Q: How does a small protein hold on to a surface that combines a strand's polar backbone with greasy side chains and scattered charges? That is the problem posed by our target, a bacterial AsnC/Lrp ligand binding domain-containing transcription regulator.

The target sequence is: MVTALVLLNLDRNQIKDVSQKLVDMQEVSEVYSVAGRYDLVAIIRVKNNEQIADTITGKFSELEGITATETLIAFNTFSRHDLELMFSIGE

The starting 67-residue minibinder is: SNFIVVFRNGGNKRGWKLLREAILEFFEEVEEIIEENADSDSAEEIEKKKEKKAAEIVREFEKKLAS

Modelled complex:
């Protein structure tokens, strides 16, 4: 399992259309509309590293209206067990 | 942390091509670092090497975008 997050800025008139297209991609597990520097956050979960590259630079690149992206590639993912250990002392 | 490599791209065709090359290079180099340092005593060193390599790749990617 490989996880990447893509933060997207879009032309305003494309936000709804791009959001729908992203949600329909099997590789995209979640899409968030956010407030701040970016319009959307897409979470990508795939089996291998090559699928990450193919998804981001193949499928996302075909979307119209993307003006900027920021791609975060995770080395490790937290498990629920790991997160419970990290925050068990109330921090 | 879970998110260690950040690639910023302006959405043009050249930028997408360079991004693909950078992502593939990153994964390839990480695999080499793991294979070359498969000694469990160096786990912390392996993570530092991954972070250093990631920073180098991001820097080179940004230089290519700017040119």
């Amino acid at each position: 399992m490989v996880t990447a997050l893509v933060l997207l800025n879009l032309d305003r008139n494309q936000i709804k259309d791009v959001s729908q297209k992203l949600v329909d991609m099997q590789e995209v597990s979640e899409v968030y509309s956010v407030a701040g520097r970016y319009d959307l956050v897409a979470i990508i979960r795939v089996k291998n590293n090559e699928q990450i590259a193919d998804t981001i630079t193949g499928k996302f690149s075909e979307l119209e209206g993307i003006t900027a992206t920021e791609t975060l590639i995770a080395f490790n993912t937290f498990s629920r067990h790991d997160l419970e250990l990290m925050f068990s002392i109330g921090e | 942390s879970n998110f260690i490599v950040v690639f910023r791209n302006g959405g043009n065709k050249r930028g997408w091509k360079l991004l693909r090359e950078a992502i593939l290079e990153f994964f390839e180099e990480v695999e080499e670092i793991i294979e070359e340092n498969a000694d469990s005593d160096s786990a912390e060193e392996i993570e530092k090497k991954k972070e250093k390599k990631a920073a180098e790749i991001v820097r080179e990617f940004e230089k290519k975008l700017a040119s």

A: The binder begins by pairing its first strand with a target strand and laying its first helix against a target helix. All structures and outcomes here are computed predictions, so real binding may differ. Each round mutates the baseline, meaning the best binder so far.

Q: What does Asn9His do?

A: Asn9, on the binder's strand, shares a backbone hydrogen bond with target Thr69. Predicted binding is improved, and His9 joins the baseline. Histidine keeps that bond and also rests against Thr69, so its ring probably adds useful contact to the strand pairing. Binder Lys13 also gains a salt bridge to target Glu62.

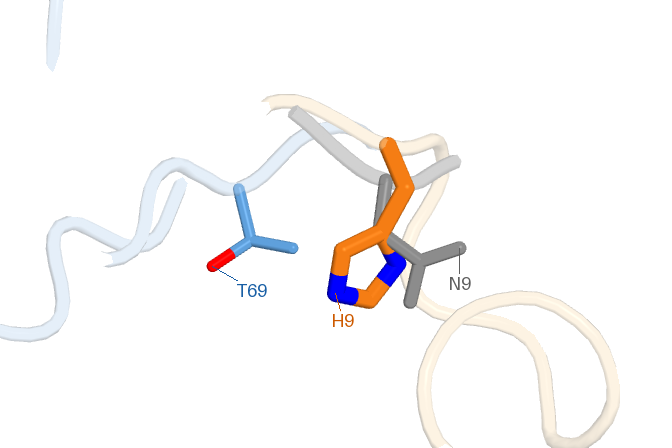
Asn9His beside target Thr69, with the old side chain gray, the new one orange and target residues blue. Dashes in these pictures mark polar contacts in a single prediction; a bond that most other predictions lack is treated as absent in the text.

Q: What about Trp16Ser with Leu24Ile?

A: Both are in the first helix. Trp16 touches target Ile56, Phe60, Ser61, Ile66 and Thr69, while Leu24 meets target Ala53. The pair is predicted to impair binding severely and is dropped. The binder cannot be placed reliably, so its new contacts are unknown. Losing the broad tryptophan ring is the likelier cause.

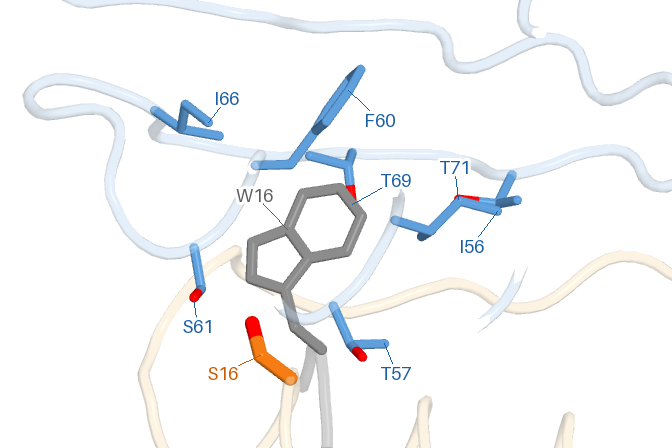
Trp16Ser among target Ile56, Phe60, Ser61, Ile66 and Thr69.

Q: And Ala38Ile with Lys50Met?

A: Neither Ala38 in the first helix nor Lys50 in the second has a steady target contact. The mutations are expected to enhance affinity, and both are kept. Ile38 reaches target Arg80 and Leu83, with a backbone hydrogen bond to the former, while Met50 lies against target Phe75 and Thr77. Either hydrophobic side chain could help by extending the interface.

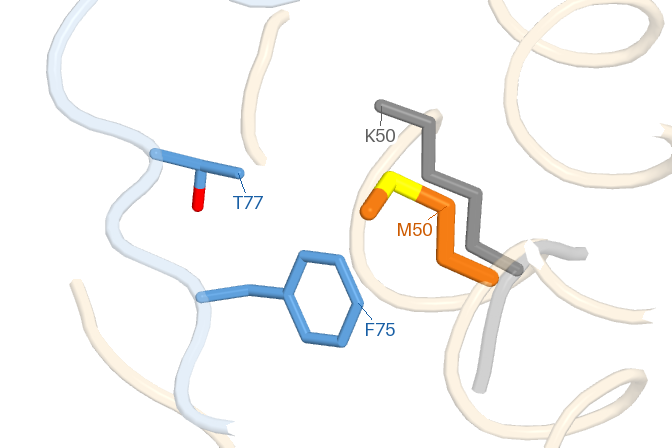
Lys50Met with target Phe75 and Thr77.

Q: How do Gly10Glu and Met50Arg fare?

A: Gly10, in the loop after the strand, only grazes target Ile66, Thr67 and Ala68; Met50 has the contacts just described. Predicted binding is greatly reduced. Glu10 adds no firm contact, Arg50 merely brushes the target, and several strand contacts disappear. A charge may be unwelcome beside target Phe75, though the loop mutation could also matter.

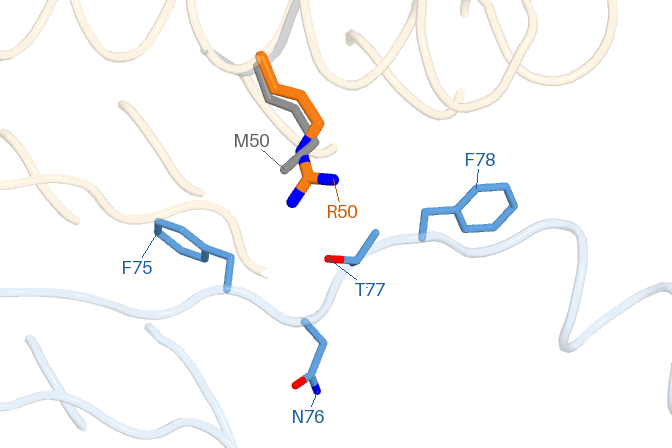
Met50Arg near target Phe75, Asn76, Thr77 and Phe78.

Q: What happens with Gly10Phe and Gly11Lys?

A: Both loop glycines make only glancing contact, around target Ile66. This variant comes out far behind in the prediction. Phe10 meets target Ala68 and Lys11 forms a backbone hydrogen bond with target Thr67, but His9 loses its packing, and binder Val5 and Met50 leave target Phe75. Glycine permits unusual backbone angles, which this turn may need.

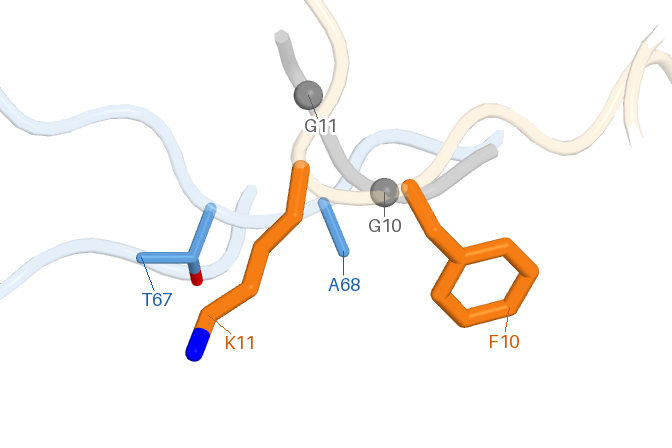
Gly10Phe and Gly11Lys near target Thr67 and Ala68, with the old binder laid onto the new pose.

Q: What does Val30Asn do alone?

A: Val30, in the first helix, touches target Phe87. Predicted binding is essentially unchanged, so the baseline stays. Asn30 skims target Phe75, and binder Ile34 loses target Leu83, Phe87 and Ile89. These contacts with the target's tail seem to contribute little.

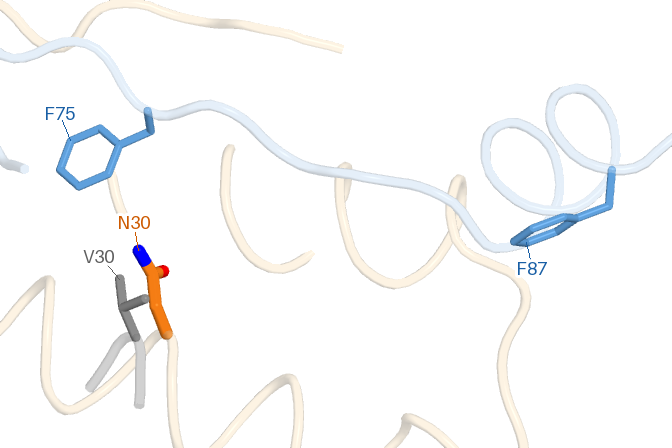
Val30Asn with target Phe75 and Phe87.

Q: And His9Asn with Trp16Phe?

A: His9 rests on target Thr69, and Trp16 spans the patch around target Phe60. The combination is predicted to be harmful. Asn9 trades packing for another hydrogen bond to Thr69, while Phe16 no longer reaches target Thr57, Ile66 or Thr69. Undoing the earlier histidine gain and shrinking the aromatic ring may both contribute.

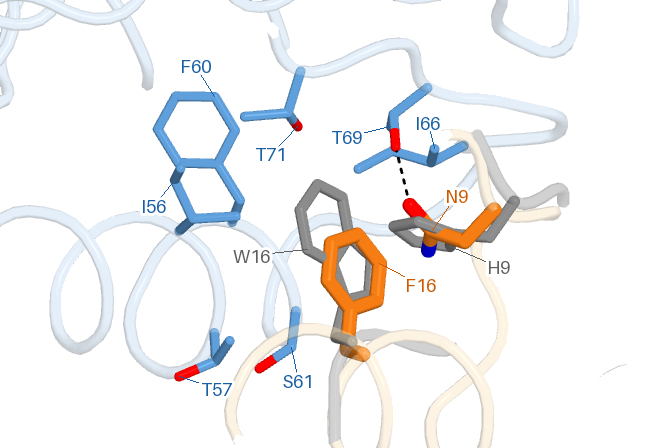
Trp16Phe and His9Asn with target Ile56, Phe60, Ile66 and Thr69.

Q: What comes of Gly10Ala with Phe27Met?

A: Gly10 hardly meets the target, whereas Phe27 in the first helix contacts target Asn49, Ile52, Phe75 and Phe87. The pair is expected to reduce affinity. Ala10 gains nothing, and Met27 retains only target Asn49 and Phe75. A flexible chain may fill this space less well than a ring, although losing glycine is another possible cause.

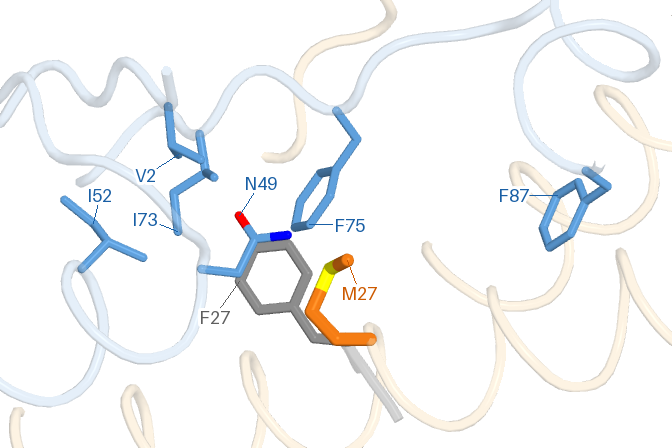
Phe27Met among target Asn49, Ile52, Phe75 and Phe87.

Q: How about Val6Thr with Phe26Ala?

A: Val6 on the strand touches target Glu70 and Leu72; Phe26 on the first helix touches target Phe75. This pair comes out ahead in the prediction and enters the baseline. Both new residues keep those partners, while binder Ser1 and Phe3 gain contacts with target Thr77. Threonine suits a strand beside an acidic neighbor, and alanine may relieve crowding, but their effects cannot be separated.

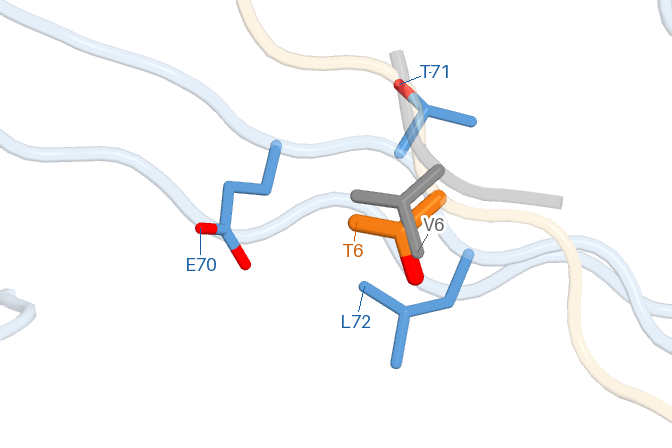
Val6Thr beside target Glu70, Thr71 and Leu72.

Q: What do Ile23Met and Ala55Glu do?

A: Ile23, in the first helix, touches target Ile73, and Ala55, in the second, has no steady target partner. Together they are predicted to be harmless but offer no gain, so neither is kept. Met23 adds target Ile52 and Ile56, while Glu55 stays out of the interface. Extra contacts evidently need not strengthen predicted binding.

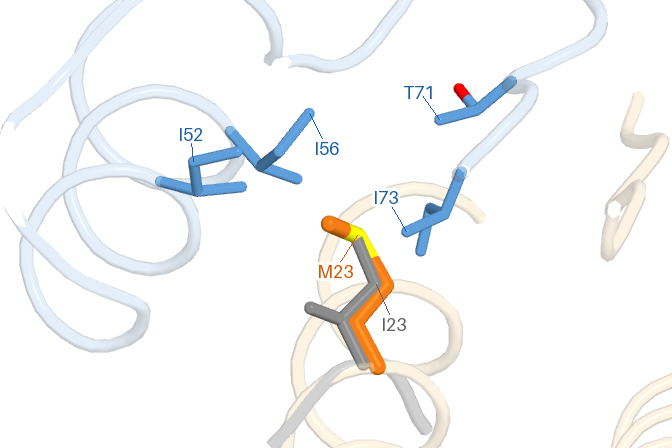
Ile23Met among target Ile52, Ile56, Thr71 and Ile73.

Q: And Gly11Ala with Val30Leu?

A: Gly11 brushes target Ile66 and Thr69, and Val30 now leans on target Phe75. Predicted binding is reduced. Ala11 settles against target Ile66 and Leu30 keeps its partner, but binder Lys13 loses its salt bridge and binder Phe3 leaves target Thr77. A stiffer loop or the bulkier leucine may shift how the binder sits.

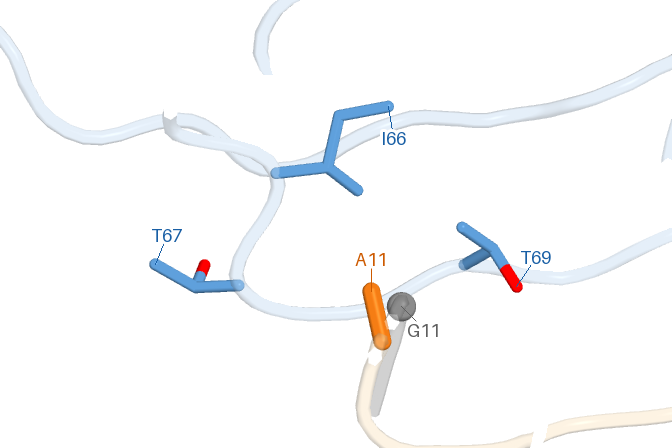
Gly11Ala near target Ile66, Thr67 and Thr69.

Q: What about Ser1Lys with Gly10Thr?

A: Ser1 begins the strand and hydrogen bonds to target Thr77 through both backbone and side chain; Gly10 only skirts the target. The mutations are predicted to impair binding. Lys1 keeps just the backbone bonds, and Thr10 gains no firm contact. Either the missing serine hydroxyl or a branched residue in the turn could be responsible.

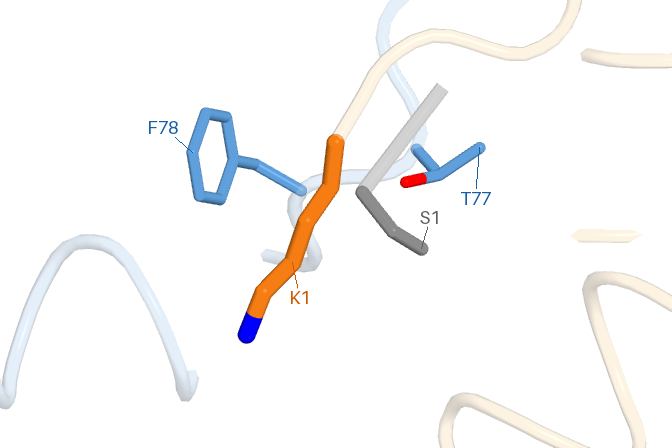
Ser1Lys beside target Thr77 and Phe78.

Q: How do Phe3Arg and Arg20Leu fare?

A: Phe3 on the strand lies against target Phe75 and Thr77. Arg20 on the first helix touches target Ala53 and Thr57 and forms a salt bridge with target Asp54. The variant comes out behind in the prediction. Arg3 retains only its backbone bond, and Leu20 gains target Ile52 and Ile56 but loses the charge pair. The added hydrophobic contact apparently cannot repay the combined losses.

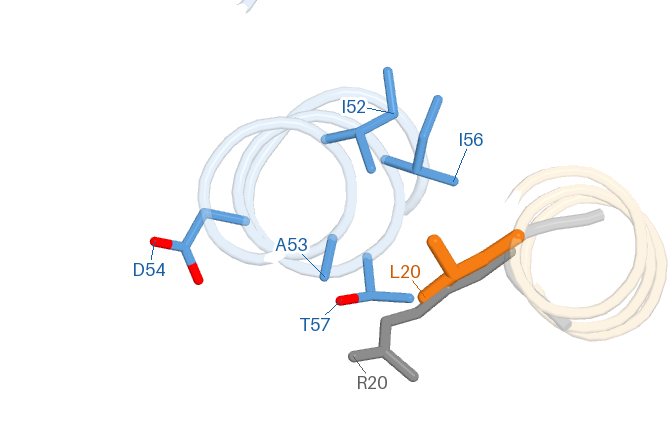
Arg20Leu with target Ile52, Ala53, Asp54, Ile56 and Thr57.

Q: What happens with Arg8Gly and Ala26Gln?

A: Arg8 on the strand forms a salt bridge with target Glu70, and Ala26 touches target Phe75. This round is expected to reduce affinity. Gln26 keeps that contact, but Gly8 scarcely reaches the target. Glycine removes the charge pair and tends to loosen strands, making it the more plausible cause.

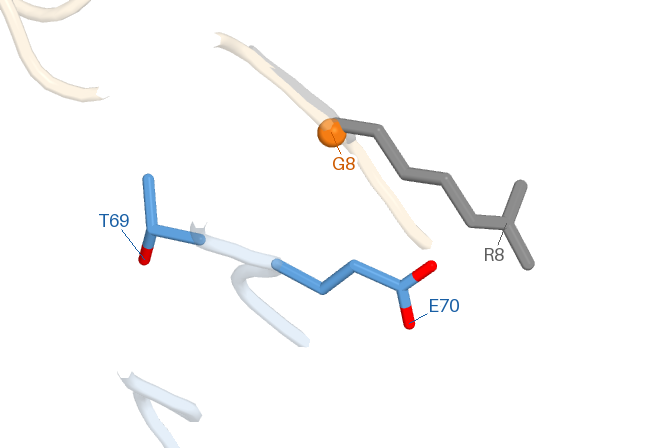
Arg8Gly beside target Thr69 and Glu70.

Q: And Val5Tyr with His9Ile?

A: Val5 pairs its backbone with target Ile73 and touches target Phe75; His9 both bonds to and rests on target Thr69. Predicted binding is sharply reduced. The backbone bonds survive and Tyr5 still meets Phe75, but Ile9 lacks histidine's packing, and binder Lys13 loses its salt bridge. Tyrosine may be too bulky here, though the contacts do not fully explain so large a drop.

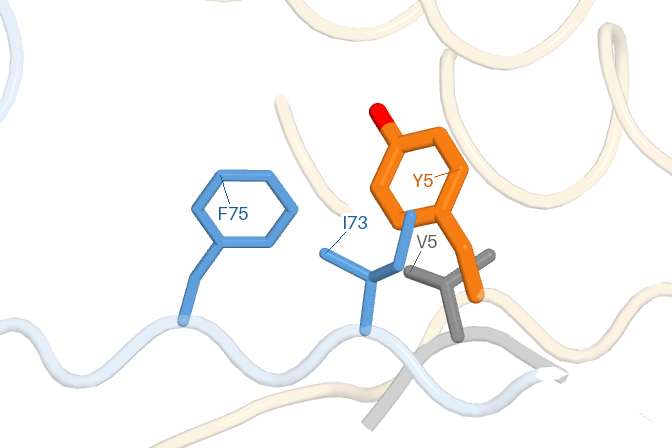
Val5Tyr with target Ile73 and Phe75.

Q: What comes of Asn2Gln with Ile4Ser?

A: On the strand, Asn2 touches target Asn76, and Ile4 covers target Leu72 and Ala74. The pair is predicted to be harmful. Gln2 adds a hydrogen bond to Asn76, but Ser4 makes only faint contact. Uncovering the hydrophobic patch probably costs more than the new bond returns.

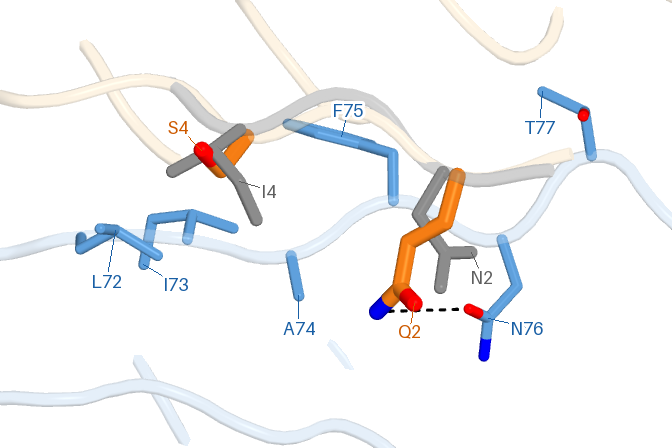
Asn2Gln and Ile4Ser along target Leu72 through Thr77.

Q: What about Ile23Met with Val30Asn?

A: In the baseline, Ile23 touches target Ile73 and Val30 touches target Phe75. The combination is predicted to improve binding, and both mutations are kept. Met23 spans target Ile52, Ile56 and Ile73, Asn30 holds the Phe75 contact, and binder Phe27 gains target Ile52. Fuller packing between the target's helix and strand may help. However, each mutation appears earlier in a neutral round, so the benefit seems to depend on context.

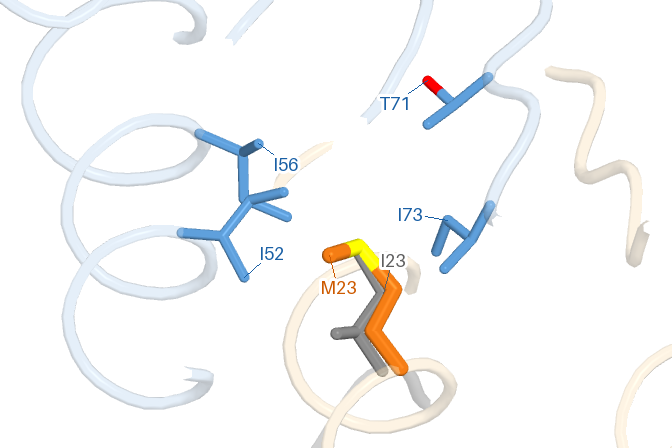
Ile23Met with target Ile52, Ile56, Thr71 and Ile73.

Q: Which design is best overall?

A: The one carrying Val6Thr, Asn9His, Ile23Met, Phe26Ala, Val30Asn, Ala38Ile and Lys50Met. It comes out far ahead of the start in the prediction, with a confidently modelled interface.

Its sequence is: SNFIVTFRHGGNKRGWKLLREAMLEAFEENEEIIEENIDSDSAEEIEKKMEKKAAEIVREFEKKLAS

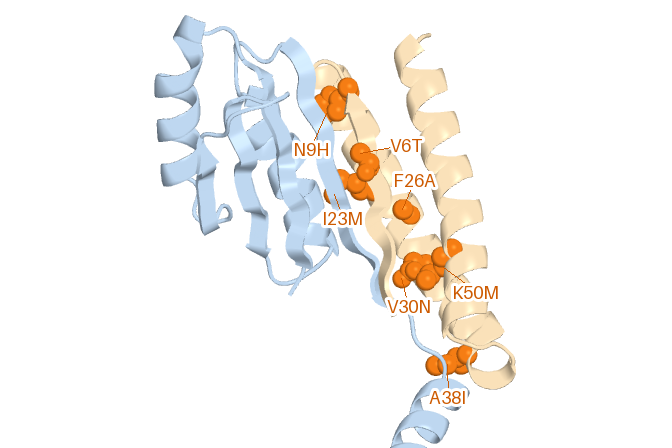
The whole final complex, with the target pale blue, the binder pale orange and side chains that differ from the start as orange spheres.

Q: So what does this target want from a binder?

A: The predictions favor a strand whose backbone pairs with target Thr69 through Thr77. Along it, they favor hydrophobic side chains at binder Phe3, Ile4, Val5 and Phe7, a positive Arg8 facing target Glu70, and the His9 ring against target Thr69.

On the binder's first helix, they favor a large aromatic at Trp16, hydrophobic Met23 and Phe27 around target Ile52 and Ile73, and positive Lys13 and Arg20 opposite target Glu62 and Asp54. Alanine suffices at binder position 26, and position 30 accepts polar asparagine. Hydrophobic binder Ile38 and Met50 extend the interface over target Thr77 through Arg80.

The predictions disfavor shrinking binder Trp16 or Ile4, removing the salt bridges, placing arginine beside target Phe75, enlarging binder Val5, and replacing the loop's Gly10 or Gly11. These warnings come from paired mutations, so each is an inference about which change matters.